# Fitting a helical minibinder to a thioredoxin-related protein

The surface covered by this minibinder runs from a helix bearing proline, serine and isoleucine, across loops with exposed leucine and tyrosine, to a short strand and a nearby glutamate. It belongs to a thioredoxin-related protein from Desulfobotulus. All structures and binding outcomes here were computed, not measured in an experiment.

Target sequence: MQVFRMMTVSFLLFWTASAALAGDEIVWLSKDQAVERAAAEGKKIYYYFYTPSCPSCQIMGENTLKDPEVIRMLNASFFSTRVHAAQNRAQAESLGVTLVPTSIFFSAEGEEISRQSGYLPPDEFVEVLKKADVEK

Starting binder, 93 residues: DEEQRRRLEEGQRDFVEAFLREATEEAREFFRNNRNIFYAFRNAYVDVVYFGDDIDEVLRAMRREFGGDELLERFLERFQEELEEERERRRRQ

In silico complex, binder last:
Amino acid sequence: MQVFRMMTVSFLLFWTASAALAGDEIVWLSKDQAVERAAAEGKKIYYYFYTPSCPSCQIMGENTLKDPEVIRMLNASFFSTRVHAAQNRAQAESLGVTLVPTSIFFSAEGEEISRQSGYLPPDEFVEVLKKADVEK
Amino acid sequence: DEEQRRRLEEGQRDFVEAFLREATEEAREFFRNNRNIFYAFRNAYVDVVYFGDDIDEVLRAMRREFGGDELLERFLERFQEELEEERERRRRQ
Repeated sequence: MQVFRMMTVSFLLFWTASAALAGDEIVWLSKDQAVERAAAEGKKIYYYFYTPSCPSCQIMGENTLKDPEVIRMLNASFFSTRVHAAQNRAQAESLGVTLVPTSIFFSAEGEEISRQSGYLPPDEFVEVLKKADVEK
Repeated sequence: DEEQRRRLEEGQRDFVEAFLREATEEAREFFRNNRNIFYAFRNAYVDVVYFGDDIDEVLRAMRREFGGDELLERFLERFQEELEEERERRRRQ
């Protein structure tokens, strides 16, 4: 009984510490901040292309990009930037983005690693993040 | 919105089930090696069939993003036929 109670207390403290570190939201940077920090810190860049009126974009933003594991992985391993594709046509065109939502991953040196078009549920997006994180 | 999410995910499952049932080995190999393009087709299916997007506009965007591959163009042409058939099928319901 005492051993069980001691294990329970340690488990609860571990869980509360983990939750406090996870954060509530993705840290969105400007393009220039993401590129500059990626080069300085050797971390990858996540570009998220969207429009507010796109139903799949709305669901991506409300579900997948609110998922605690997605938030944790993006904030820990990437510098994230988002692009309103209709308001930033030149930027979308320069990267060949014609479909939204679109996720593009770049190395710290600015080389494209991968891209994914369309809504991905949280579990599929976590797998995409794992693959992007281990490249180069 | 939970209802829109369920419809989106149902549409994704419907696309995958149809692909697994009907795809040629050539198509299976192509999309296995081009997962980003597979996701784009799945997304386009949902946008057209479940959210009512215009078939020609969606396919034009896909051709601009992925164009130049002769095999992919054949898949896009077949996909257009499938989308038009599905739209017609739903109109009769």

The binder met this surface with its first, third and fourth helices. A script chose the mutations, and each candidate was built from and compared with the reference, meaning the best design so far.

## 1. Positions 1, 16 and 39

The first candidate changed D to S at position 1, V to A at position 16 and Y to R at position 39. The backbone of binder D1 had hydrogen-bonded to target E62, V16 had no lasting contact, and Y39 lay against target Q116 and L120.

These mutations seemed to leave predicted affinity about where it was, so the starting design remained the reference. Binder R39 added a hydrogen bond to target Q116 and a salt bridge to target E124. However, S1 only grazed target E62, and the binder's fourth helix lost some contacts. Gains and losses may have cancelled.

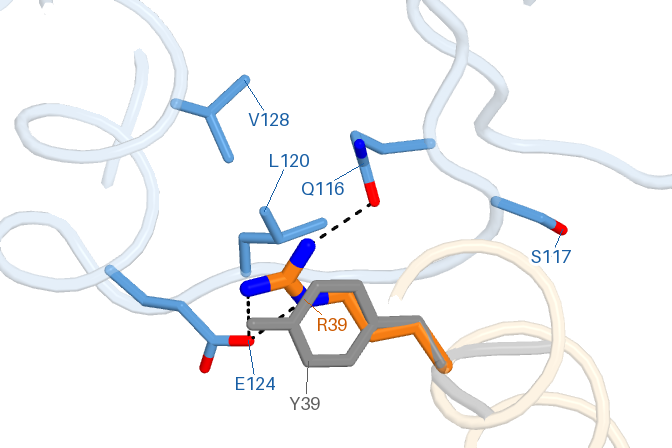
Y to R at position 39 near target Q116, L120 and E124, with the old side chain gray, the new one orange and target residues blue. These views use one predicted model apiece and draw its polar contacts as dashes; some don't hold up in repeat predictions, and the text doesn't count them.

## 2. Positions 1 and 4

Next came D to T at position 1 and Q to Y at position 4. Binder D1 had bonded to target E62, and Q4 had rested on target I59.

The candidate's predicted engagement with the target faded. T1 hydrogen-bonded to target E62 and Y4 covered target P55 and I59, but binder D47 and E65 lost hydrogen bonds elsewhere. Accommodating the larger ring may have shifted the binder.

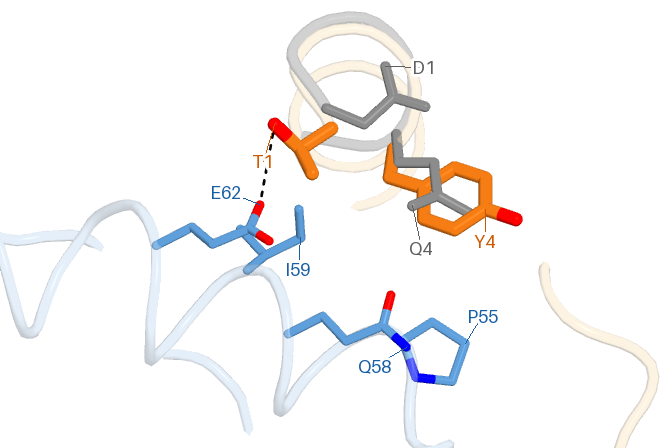
Q to Y at position 4 and D to T at position 1, beside target P55, I59 and E62.

## 3. Positions 12 and 42

This candidate combined Q to V at position 12 with R to N at position 42. Binder Q12 had hydrogen-bonded to the backbone of target Y119, while R42 formed a salt bridge with target E124.

Set against the reference, it was a far weaker predicted binder and could not be placed reliably on the target. Valine's side chain cannot hydrogen-bond, and asparagine lacks arginine's charge and reach, so either mutation could have removed an anchor.

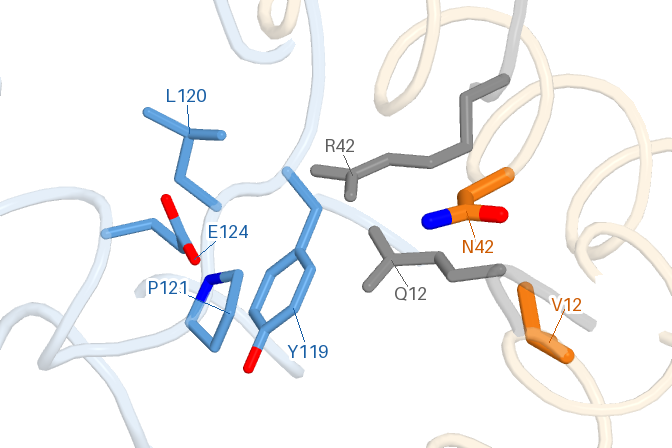
R to N at position 42 and Q to V at position 12, with target Y119 and E124.

## 4. Positions 1, 61 and 65

The mutations were D to Y at position 1, A to I at position 61 and E to N at position 65. Binder D1 had contacted target E62, and A61 target T98. E65 had hydrogen-bonded to the backbone of target T98 and L99 and paired with target R115.

Together they appeared to lower predicted affinity. Y1 stayed on target E62 and I61 leaned on target L99, but N65 kept only a hydrogen bond to target T98. Binder R64 and F66 also lost their packing on that loop. The shorter, neutral asparagine was probably a poor substitute for glutamate.

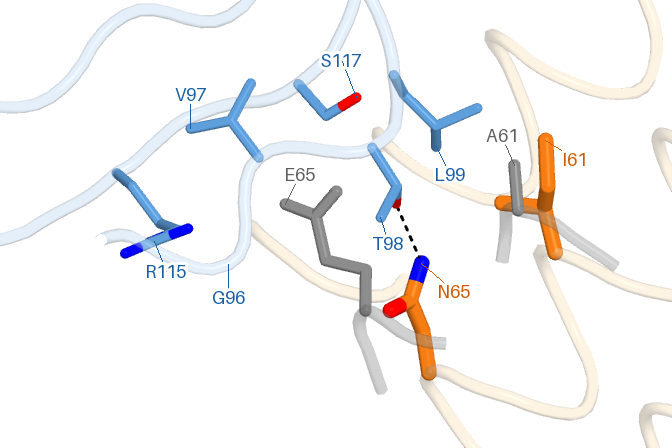
E to N at position 65 and A to I at position 61, near target T98, L99 and R115.

## 5. Positions 8 and 40

Here L to R at position 8 accompanied A to G at position 40. Binder L8 had nestled among target S56, I59 and Y119, whereas A40 only brushed target L99 and S117.

Modelled engagement fell sharply, leaving no trustworthy pose. Arginine may have put a charge in a largely nonpolar site, and glycine may have loosened the binder's third helix.

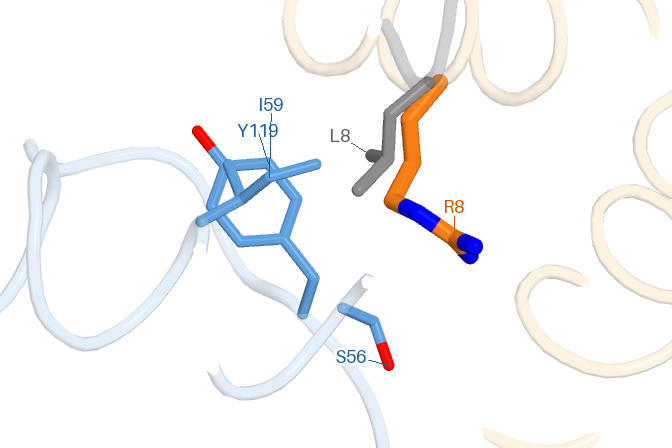
L to R at position 8, among target S56, I59 and Y119.

## 6. Positions 12, 42 and 65

This candidate carried Q to L at position 12, R to A at position 42 and E to F at position 65. The old side chains had made polar contacts with the target's Y119 backbone, E124, and T98, L99 and R115, respectively.

It was predicted to be a weaker binder than the reference. L12 rested on target Y119, A42 made no lasting contact, and F65 spread over target L99, T102, R115 and S117. Binder R35 and Y39 picked up target E124, but the new contacts apparently did not repay the lost ones.

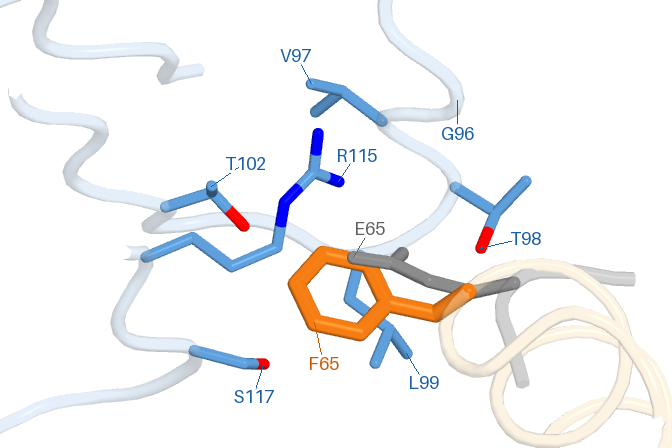
E to F at position 65, with target T98, L99, T102, R115 and S117.

## 7. Positions 9 and 39

The next pair was E to K at position 9 and Y to F at position 39. Binder E9 had hydrogen-bonded to target Y119, and Y39 had lain against target Q116 and L120.

The pair seemed to leave predicted affinity much lower, with no dependable placement on the target. Reversing the charge at position 9 is the more drastic chemistry, although the loss of tyrosine's hydroxyl could also have mattered.

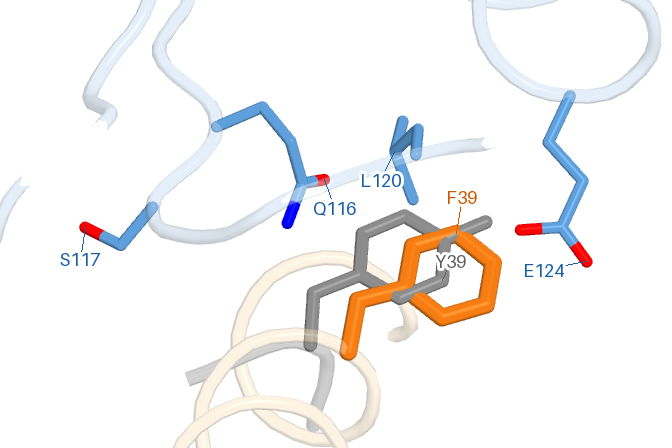
Y to F at position 39, near target Q116, L120 and E124.

## 8. Positions 12 and 39

This time Q to E at position 12 came with Y to N at position 39. Binder Q12 had bonded to the target's Y119 backbone, and Y39 had covered target Q116 and L120.

Computed engagement dropped steeply, and the pose became uncertain. Glutamate cannot donate a hydrogen bond as glutamine can, which may matter beside a backbone carbonyl. Asparagine also offers much less packing surface than tyrosine.

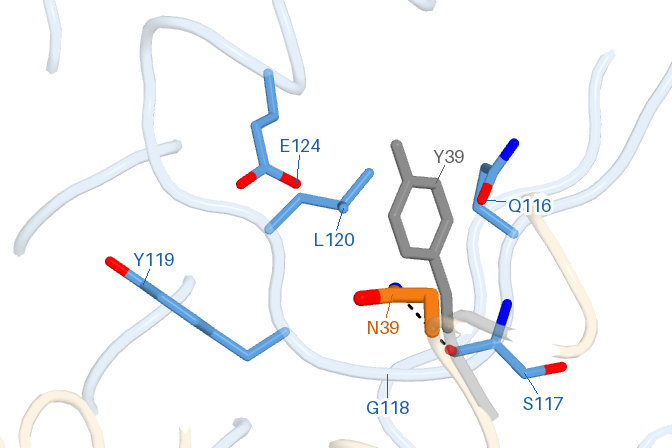
Y to N at position 39, beside target Q116, Y119 and L120.

## 9. Positions 33 and 39

The candidate changed N to E at position 33 and Y to H at position 39. Binder N33, in the second helix, had no regular partner on the target, while Y39 touched target Q116 and L120.

Set against the reference, it was a stronger predicted binder, and both mutations were carried forward. H39 kept the packing on target L120 and hydrogen-bonded to target Q116. Nearby, binder N36 gained contacts with target R115 and S117, perhaps because the smaller ring let the helix settle against the strand. E33 made no lasting contact, though an indirect contribution remained possible.

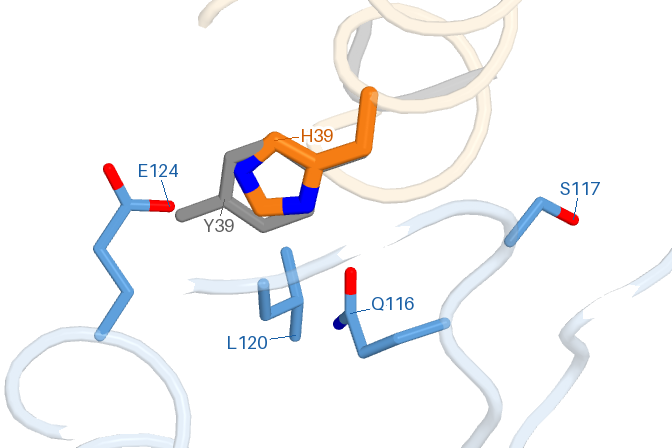
Y to H at position 39, with target Q116, S117 and L120.

## 10. Positions 39 and 40

The new reference received H to K at position 39 and A to R at position 40. Binder H39 had engaged target Q116 and L120, and A40 had skimmed target L99 and S117.

These mutations appeared to leave modelled affinity far lower. The binder adopted a different pose in which neither new residue held onto the target. Position 40 may have had too little room for arginine, though the lysine could share responsibility.

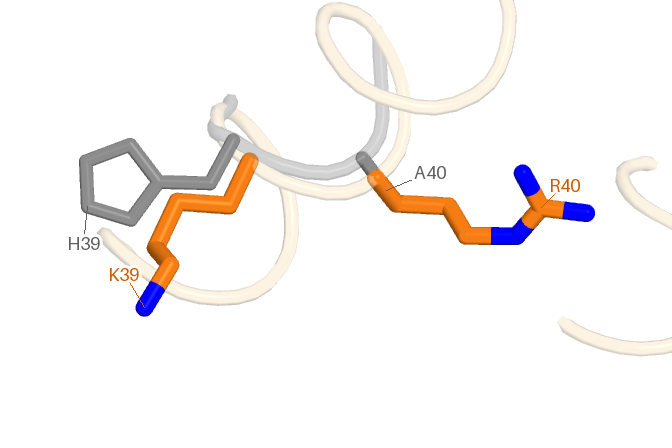
H to K at position 39 and A to R at position 40, with the old binder laid onto the candidate's pose and no target residue near enough to draw.

## 11. Positions 39 and 53

Next were H to R at position 39 and D to L at position 53. Binder H39 had contacted target Q116 and L120, while D53 sat in a loop without a consistent target contact.

Predicted engagement intensified, and this candidate became the reference. R39 retained both partners and added a salt bridge to target E124, and binder E9 gained packing on target P121. Arginine's reach and charge offer a plausible explanation. Still, it had brought no net gain in candidate 1, so L53 may have helped despite making no stable contact here.

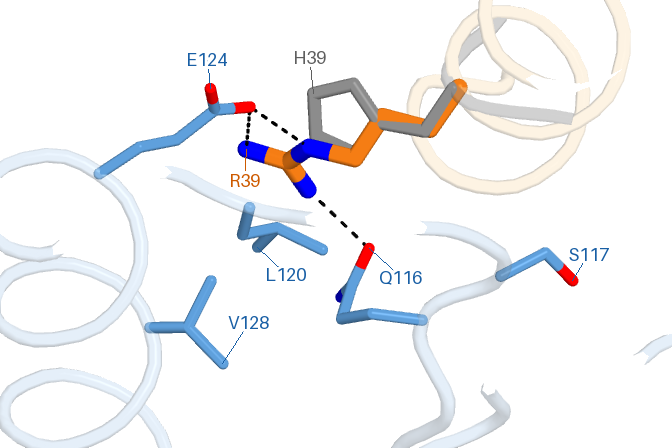
H to R at position 39, near target Q116, L120 and E124.

## 12. Positions 12 and 47

This candidate paired Q to D at position 12 with D to E at position 47. Binder Q12 had hydrogen-bonded to the target's Y119 backbone, and D47 to target S56.

Compared with the reference, it was a much weaker binder in the prediction. Both new side chains made only glancing contact, and binder E9 let go of target Y119 and P121. New hydrogen bonds elsewhere did not compensate. The original bonds probably depended on precise side-chain length and chemistry.

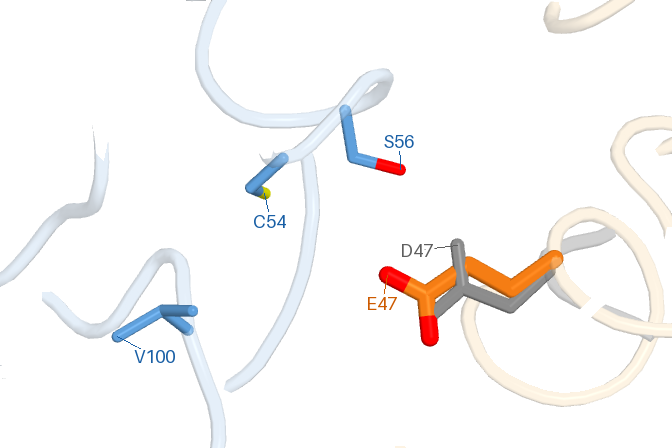
D to E at position 47, beside target C54, S56 and V100.

## 13. Positions 5, 47 and 62

The mutations were R to Y at position 5, D to Q at position 47 and M to L at position 62. Binder R5 had lain along target I59 and N63, D47 had bonded to target S56, and M62 had touched target L99.

The combination seemed to reduce predicted affinity greatly. Y5 kept only target I59, Q47 bonded to the backbone of target V100, and L62 lost steady contact. Binder E9 again released target Y119 and P121, suggesting that the first helix sat less well.

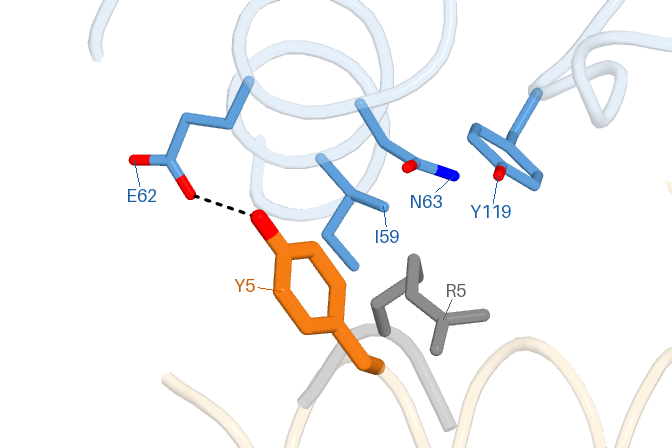
R to Y at position 5, with target I59, N63 and Y119.

## 14. Positions 42 and 43

Here R to I at position 42 joined N to R at position 43. Binder R42 had paired with target E124. In the current reference, N43 hydrogen-bonded to target S56 and sat against target G118.

Expected engagement faded severely, and no reliable pose emerged. Isoleucine cannot form the salt bridge, and arginine may have been too large for a spot so close to the target's backbone.

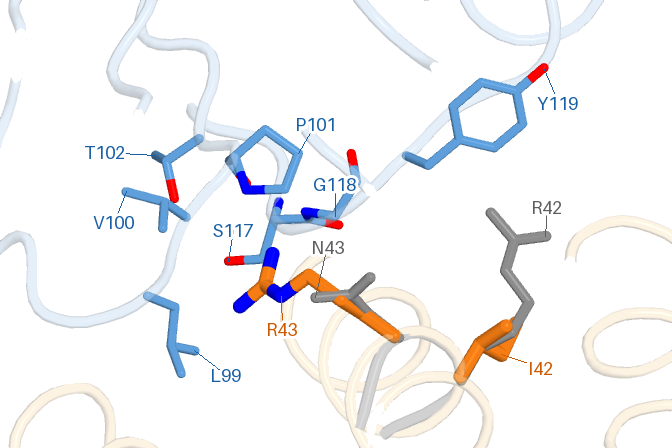
N to R at position 43 and R to I at position 42, laid onto the reference's pose near target S117, G118 and Y119.

## 15. Positions 5 and 8

This candidate changed R to F at position 5 and L to Q at position 8. Binder R5 had touched target I59 and N63, and L8 target S56, I59 and Y119.

Set against the reference, it was a weaker predicted binder. F5 retained only target N63. Q8 stayed against target I59 and Y119 and hydrogen-bonded to target S56, but binder E9 lost its contacts. The added bond may have been worth less than the original nonpolar fit.

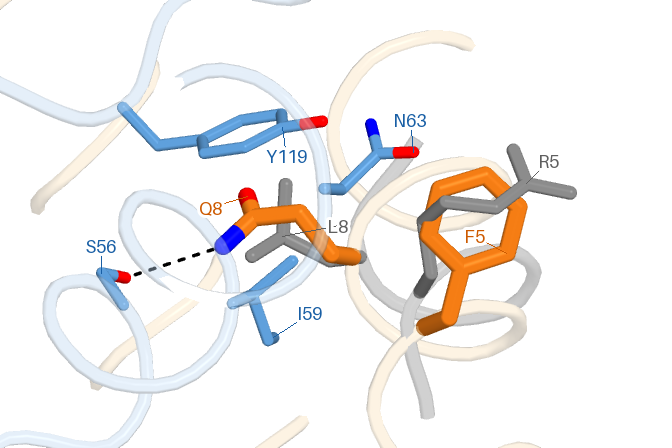
L to Q at position 8 and R to F at position 5, near target S56, I59, N63 and Y119.

## 16. Positions 1, 47 and 49

The candidate combined D to S at position 1, D to M at position 47 and V to L at position 49. In the reference, binder D1 only grazed target E62, D47 hydrogen-bonded to target S56, and V49 had no lasting contact.

The mutations appeared to raise predicted affinity, and all three were kept. S1 made a backbone hydrogen bond to target E62, M47 lay across target P55 and S56, and L49 stayed off the interface. Binder N43 gained a bond to the target's Y119 backbone, while A61 and E65 each lost one to target T98. Flexible, nonpolar methionine may suit the proline surface, but its effect was not isolated.

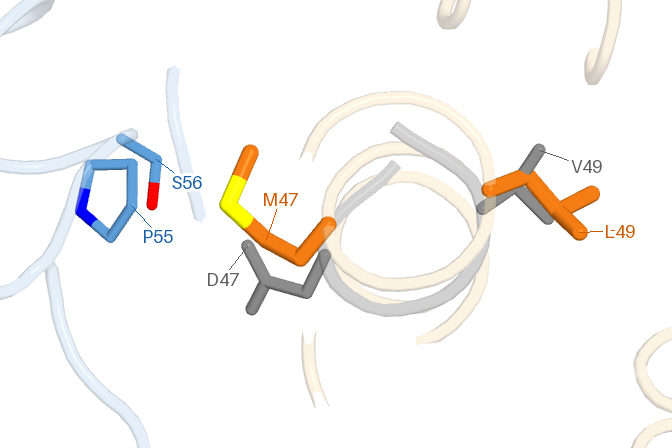
D to M at position 47 and V to L at position 49, with target P55 and S56.

## What this target wants from a binder

Candidate 16 was the best design overall, with a confidently modelled interface and far better predicted binding than the start. It carried the new residues S1, E33, R39, M47, L49 and L53.

Final sequence: SEEQRRRLEEGQRDFVEAFLREATEEAREFFRENRNIFRAFRNAYVMVLYFGLDIDEVLRAMRREFGGDELLERFLERFQEELEEERERRRRQ

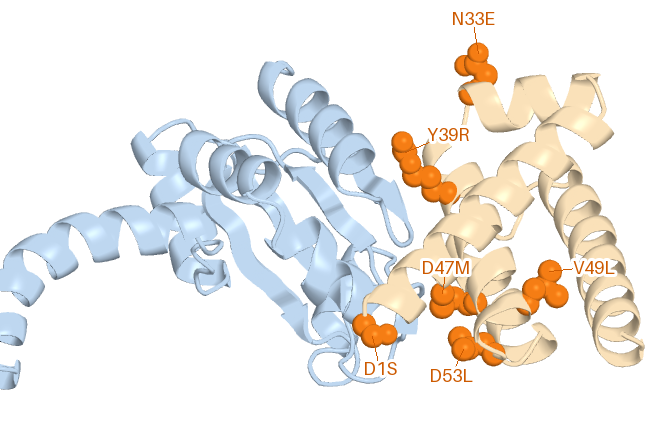
The final complex, with the target pale blue, the binder pale orange and side chains that differ from the start as orange spheres.

On the binder's first helix, the predictions favored leucine at position 8 against target I59 and Y119, glutamate at 9 to bond with that tyrosine, and glutamine at 12 to reach its backbone. Every candidate that replaced one of these, or lost the E9 contacts, fared worse, though always with other mutations present.

On the third helix, they favored arginines at 39 and 42 facing target E124, small alanine at 40, and asparagines at 36 and 43 to bond with the target's backbone. Nonpolar residues suited target P55, which binder M47, F51 and the loop residue L53 all touched in the final model. On the fourth helix, the favored arrangement kept glutamate at 65 on the backbone of target T98 and L99, with binder M62 and F66 against that leucine.

The predictions argued against polar or charged replacements at binder position 8, charge reversal at 9, acidic or nonpolar residues at 12, glycine at 40, arginine at 40 or 43, and giving up the charge at 42 or 65. Because mutations came in groups, these preferences are inferences from combinations.